# Molecular recognition of a Daldinia RlpA-like protein by a minibinder

The target is an RlpA-like double-psi beta-barrel domain-containing protein from Daldinia.

Target sequence: MVSFTKTIAVLSFVVQYAVAFSGDLTYYTPGLGSCGETNSETDMIVALSPVQFTTDSQACGKKIQIHMGNATAIATIVDKCPGCSDNSIDVSPAVFKSLAPLTVGRAKIEWDYAT

Starting binder: SLEEMERLQQRLQEMIQPKEERFKQQYQQRQQQGQQQGEPPPMSPEEREASRRLNQLDGMLNLVERAMEEYRRQHQ

All structures and outcomes here are computed predictions, untested by experiment.

## Around the target's G83 and G36

The first trial combines R30T, M43Y and G59N. The binder's R30 hydrogen-bonds to the backbone of target G83, its M43 rests against that glycine, and its G59 skims the target's L32–G36 loop. With these changes, the binder is predicted to grip the target far worse. No reliable bound structure emerges. Threonine is probably too short to replace arginine's bond, though any of the changes could be responsible.

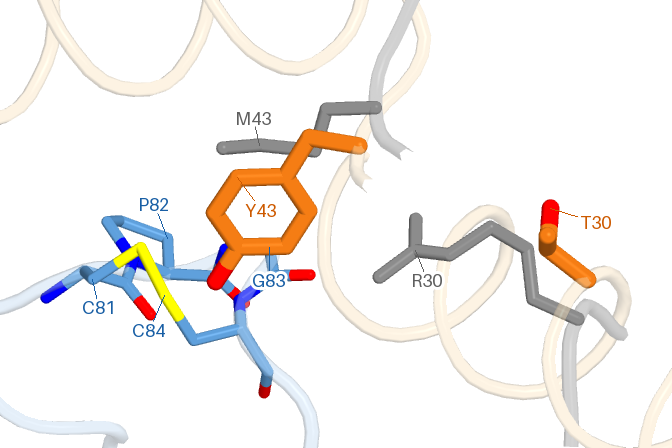
M43Y and R30T overlaid on the parent's pose near target C81–C84, with old side chains gray, new ones orange and target residues blue. Throughout, dashed lines are the polar contacts of just the one model drawn; the discussion ignores those that don't recur across predictions.

Next come F23Y, L54V and L63Q. Binder F23 lies against target P82 and G83, L54 against P82, and L63 against G36. The changes hurt predicted binding, and the binder's placement becomes uncertain. Each makes a nonpolar contact residue smaller or more polar, which may weaken packing.

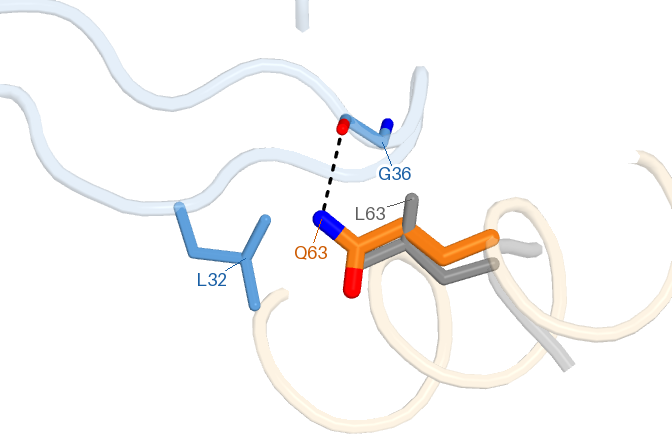
L63Q beside target L32 and G36.

N62V alters a residue in the binder's second helix that touches target C35 and G36. I'd call it a predicted winner, and it enters the parent sequence, the best design so far. Valine keeps only the G36 contact. Meanwhile, binder R66 gains a hydrogen bond to the target's C35 backbone and binder Y27 reaches target V51, although binder R48 loses its bond to the target's Y27 backbone. A compact nonpolar group plausibly suits this glycine surface, since it costs less to strip of water than an amide.

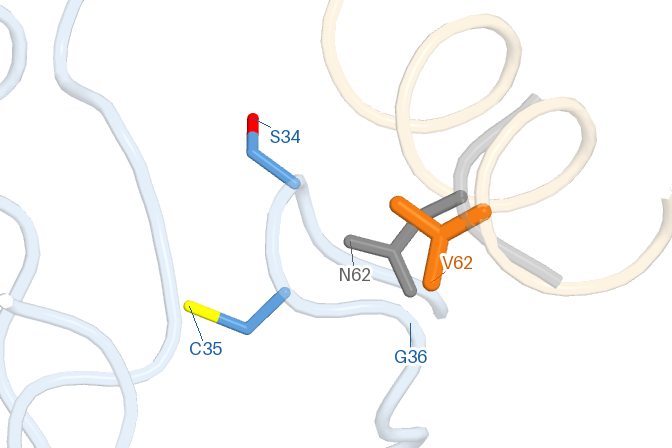
N62V near target S34, C35 and G36.

## The target's S34, K80 and their neighbors

D58T replaces a binder aspartate that hydrogen-bonds to target S34 and forms a salt bridge with target K80. As a result, predicted affinity is neither gained nor lost, and the parent stays. Threonine still touches S34 but makes neither polar interaction, suggesting that both are dispensable. Exposed salt bridges often contribute little because water competes for their charges.

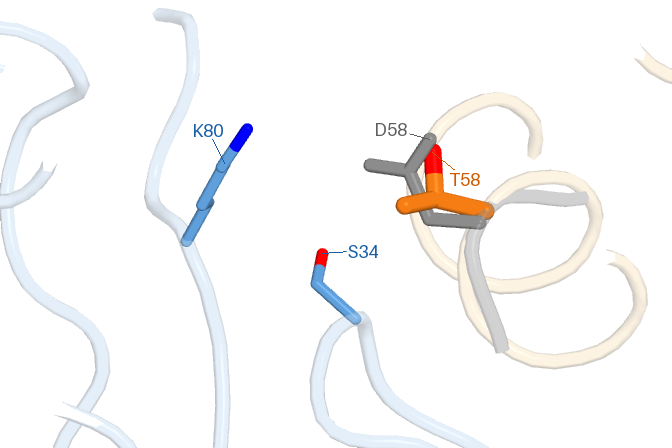
D58T with target S34 and K80.

The following trial introduces K19L, F23L and M43L. Binder K19 has no lasting target contact, while F23 covers target P82 and G83, and M43 meets G83. The model suggests that affinity ends up far lower. The leucine at 23 retains only P82, and that at 43 still meets G83. However, binder R30 loses its backbone bond and binder R48 its salt bridge to target D90, so the cost may lie in these indirect losses.

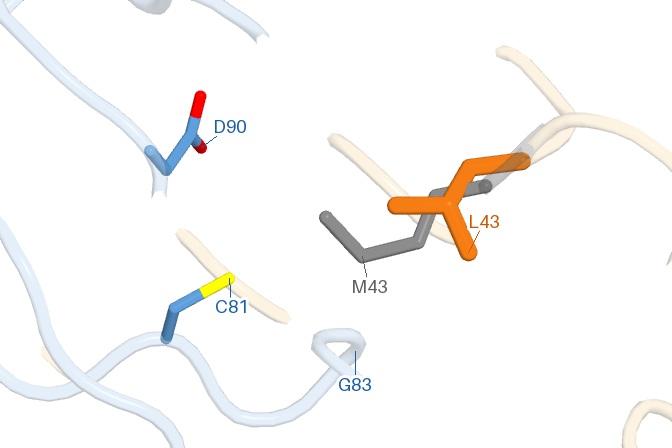
M43L among target C81, G83 and D90.

P40L, G59L and R66F are tried together. Binder P40 grazes target S85, G59 lies close to the L32–G36 loop, and R66 bonds to the C35 backbone. With these changes, the modelled grip is far worse, and no dependable pose remains. Phenylalanine cannot donate arginine's hydrogen bond, and position 59 may lack room for leucine, as it may for the earlier asparagine.

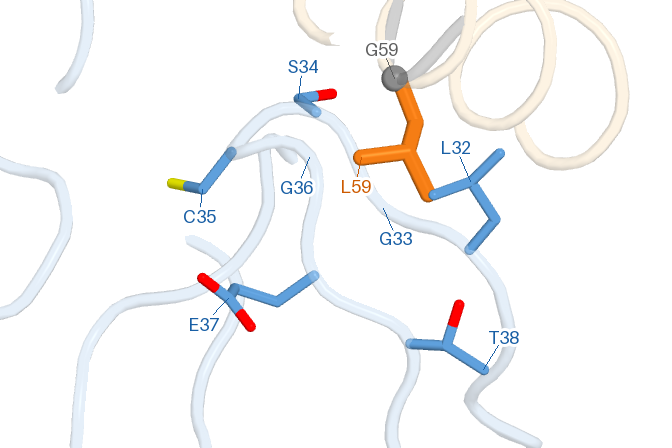
G59L overlaid on the parent's pose along target L32–T38.

Another trial joins F23A, R48V and D58F. The original binder residues contact target P82 and G83, D90, and S34 and K80, respectively. The changes greatly hurt predicted binding, leaving the complex unresolved. Removing an aromatic ring and both charged groups at once probably sacrifices too much.

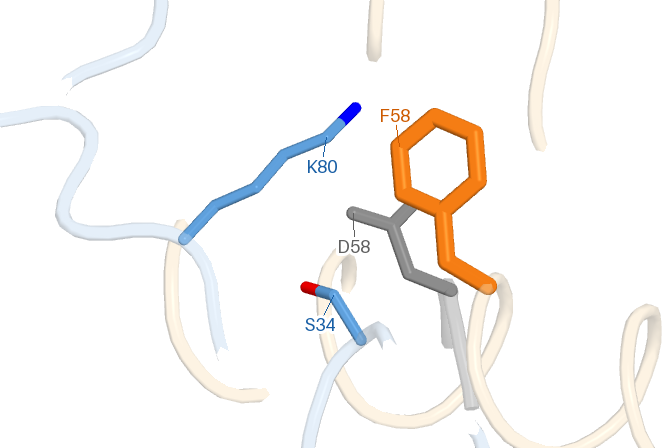
D58F facing target S34 and K80.

R48Y, N55D and D58N alter the second helix. Binder R48 pairs with target D90, and D58 with K80, while N55 hydrogen-bonds to target S34, D79 and the K80 backbone. I'd call this set a heavy loser in predicted binding. It yields no trustworthy pose. Aspartate at 55 lacks the amide's hydrogen-bond donor and would face the negative D79, a likely mismatch.

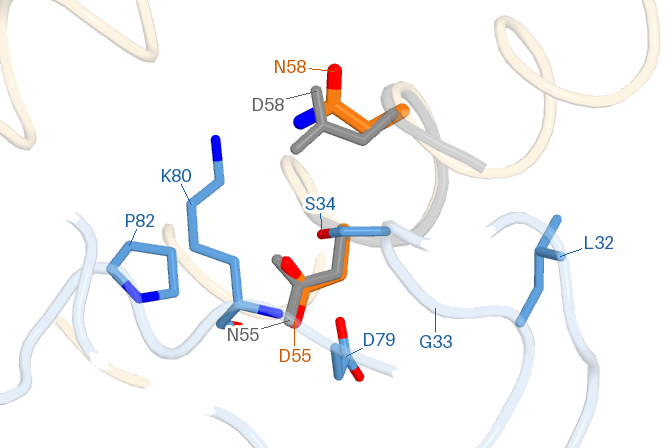
N55D and D58N overlaid on the parent's pose near target S34, D79 and K80.

F23L, M43T and D58Q change the binder's contacts with target P82, G83, S34 and K80. As a result, some predicted affinity is lost. L23 makes no persistent contact, T43 only brushes G83, and Q58 touches S34 without bonding to it. The salt bridges from binder E20 to K80 and from R48 to target D90 also vanish. A generally looser fit seems likely.

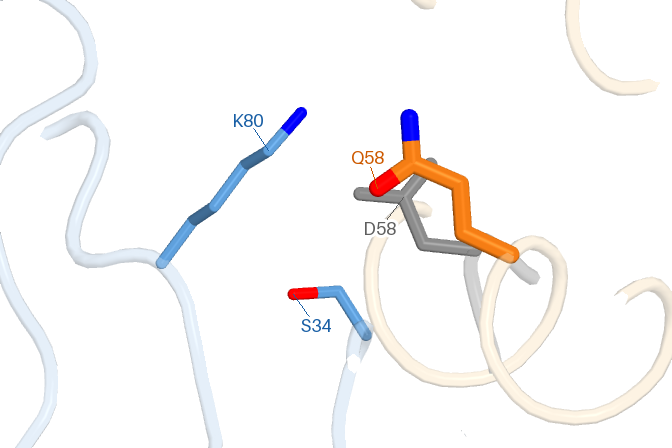
D58Q next to target S34 and K80.

## The target's D90 and the K80–G83 loop

E20F, R30L and R48Y replace binder residues that pair with target K80, the G83 backbone and D90, respectively. The model suggests that this leaves affinity far lower, with no convincing bound arrangement. All the replacements are uncharged and largely nonpolar, and probably leave those polar target groups poorly partnered.

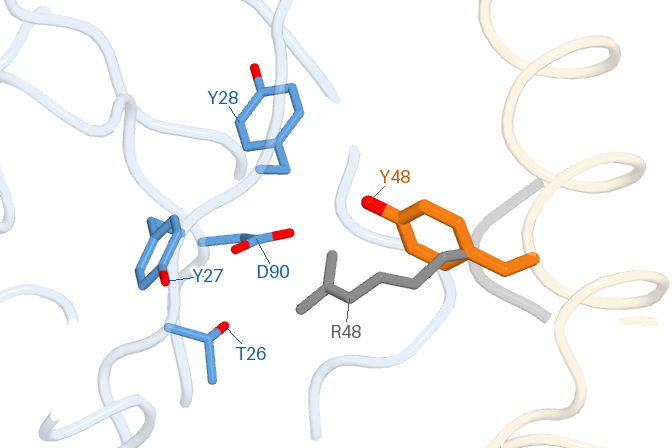
R48Y near target T26, Y27, Y28 and D90.

The next trial combines F23L, S51R and D58E. Binder F23 and S51 both touch target P82, while D58 engages S34 and K80. With these changes, the binder is expected to grip far worse. Its position is uncertain, but a long, charged arginine may fit poorly where serine meets the proline ring.

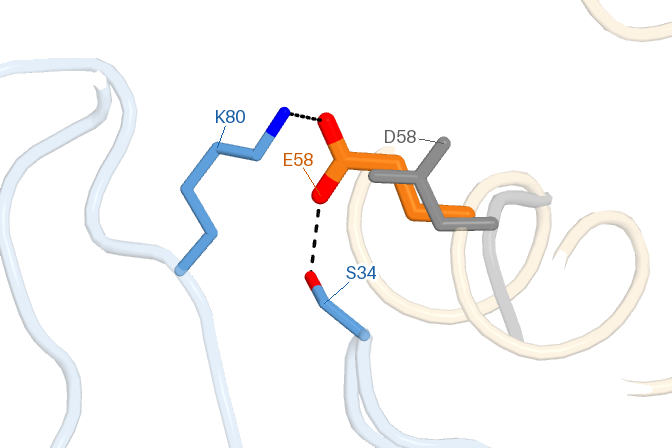
D58E alongside target S34 and K80.

E20K, M43Y and L54I follow, at binder positions contacting target K80, G83 and P82, respectively. The changes sharply hurt predicted binding, and no pose is well supported. Lysine would put a positive charge near K80 and tyrosine may crowd G83, but neither effect is isolated.

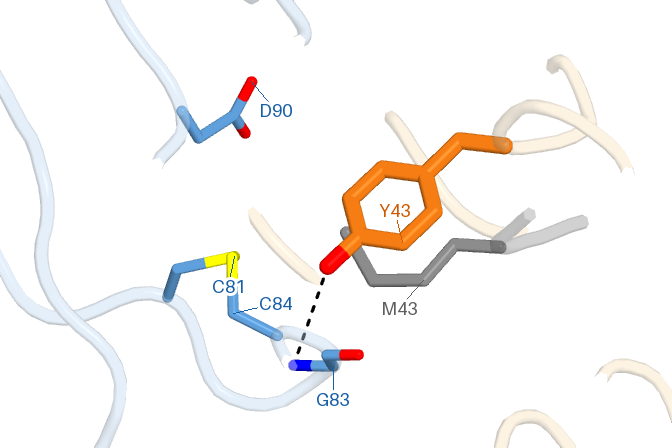
M43Y near target C81, G83, C84 and D90.

F23V, P40E and D58E come together. Binder F23 covers target P82 and G83, P40 skims S85, and D58 bonds to S34 and K80. I'd call the combination a big predicted winner, and it becomes the parent sequence. V23 keeps P82, while binder Y27 takes up G83 and binder V62 reaches target C35. E40 only grazes G83 and S85. E58 keeps the S34 hydrogen bond, but neither it nor binder E20 now pairs with K80. The smaller valine may let the helices settle differently, though no single change can be credited. D58E also appeared in a much poorer variant, so its companions evidently matter.

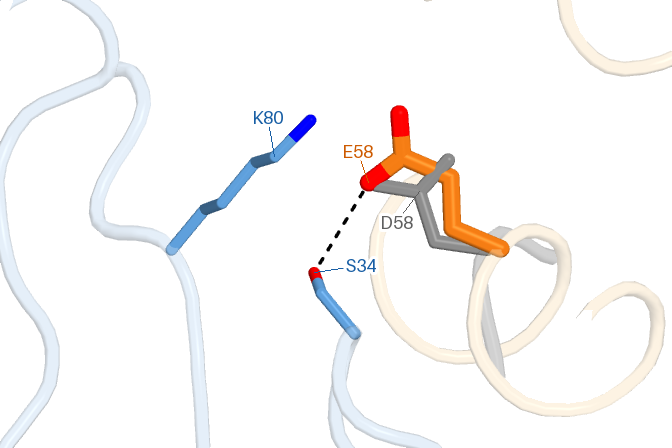
D58E and the target's S34 and K80.

M43T, A50D and S51R are tested next. Binder M43 touches target G83, A50 has no regular partner, and S51 meets P82. As a result of the changes, much predicted affinity is lost. The binder shifts, and T43 leaves G83. R51 contacts target Y28 and C81, bonds to the K80 backbone and pairs with D90, while binder R48 loses D90 and R30 loses its G83 bond. The new arginine seems to gain its contacts at the expense of established ones.

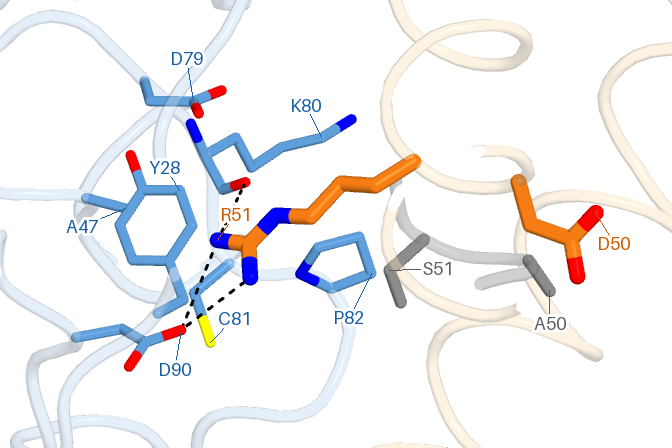
S51R and A50D near target Y28, K80, C81, P82 and D90.

Q13V, Q28E and S51I form another trial. Neither binder glutamine holds a steady target contact, whereas S51 touches target P82. The model suggests that affinity is higher than before, and all these changes enter the parent sequence. I51 rests on P82, while V13 and E28 remain without partners. Nonpolar packing against the proline is the likeliest explanation, although the other changes could act through the binder's fold.

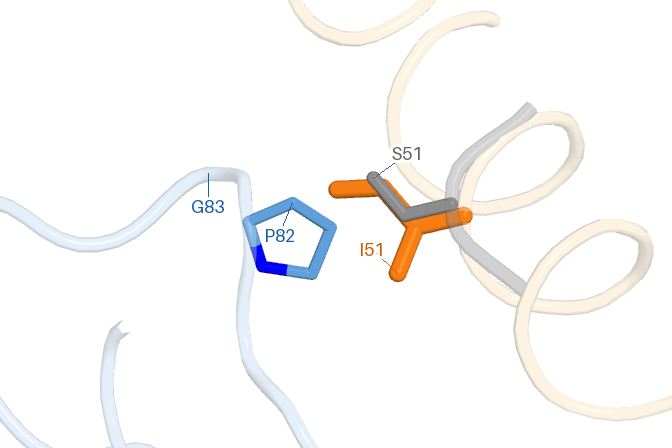
S51I beside target P82 and G83.

## Near the target's D24 and R106

E40M replaces a glutamate in the binder's loop that now forms a salt bridge with target R106, while lying near the like-charged D24. With E40M, the predicted grip is far worse, and no reliable pose is found. Because this change stands alone, it shows that the position matters. Pairing with R106 probably outweighs any repulsion from D24.

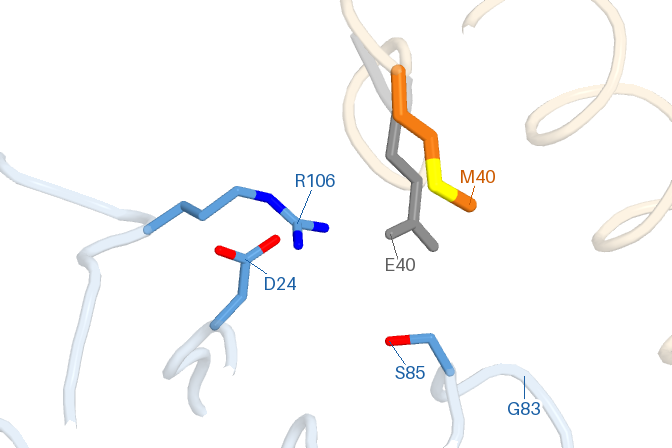
E40M among target D24, G83, S85 and R106.

## What the target asks of a binder

The best design carries Q13V, F23V, Q28E, P40E, S51I, D58E and N62V, and is predicted to bind far better than the start, with a confidently modelled interface.

Final binder: SLEEMERLQQRLVEMIQPKEERVKQQYEQRQQQGQQQGEEPPMSPEEREAIRRLNQLEGMLVLVERAMEEYRRQHQ

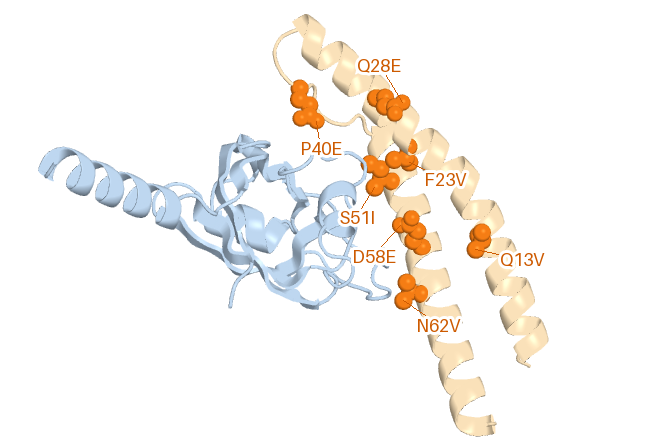
The final complex, with the target pale blue, the binder pale orange and side chains that differ from the start as orange spheres.

The predictions favor nonpolar packing against the target's loops. Binder V23 and I51 meet P82, M43 meets G83, and Y27 spans G83–S85, while V62 and L63 cover the C35–G36 patch.

They also favor well-placed polar partners: glutamate at binder position 40 for target R106, arginine at 48 for D90, and arginines at 30 and 66 for the G83 and C35 backbones. Binder N55 bonds to target S34, D79 and the K80 backbone, and E58 to S34. A salt bridge to K80 appears optional.

The evidence for single positions is firmest at 40 and 62, where the predictions favor glutamate over methionine and valine over asparagine. More tentatively, since these changes came in groups, they argue against removing the interface arginines, replacing M43, enlarging G59, or placing arginine at 51 or aspartate at 55.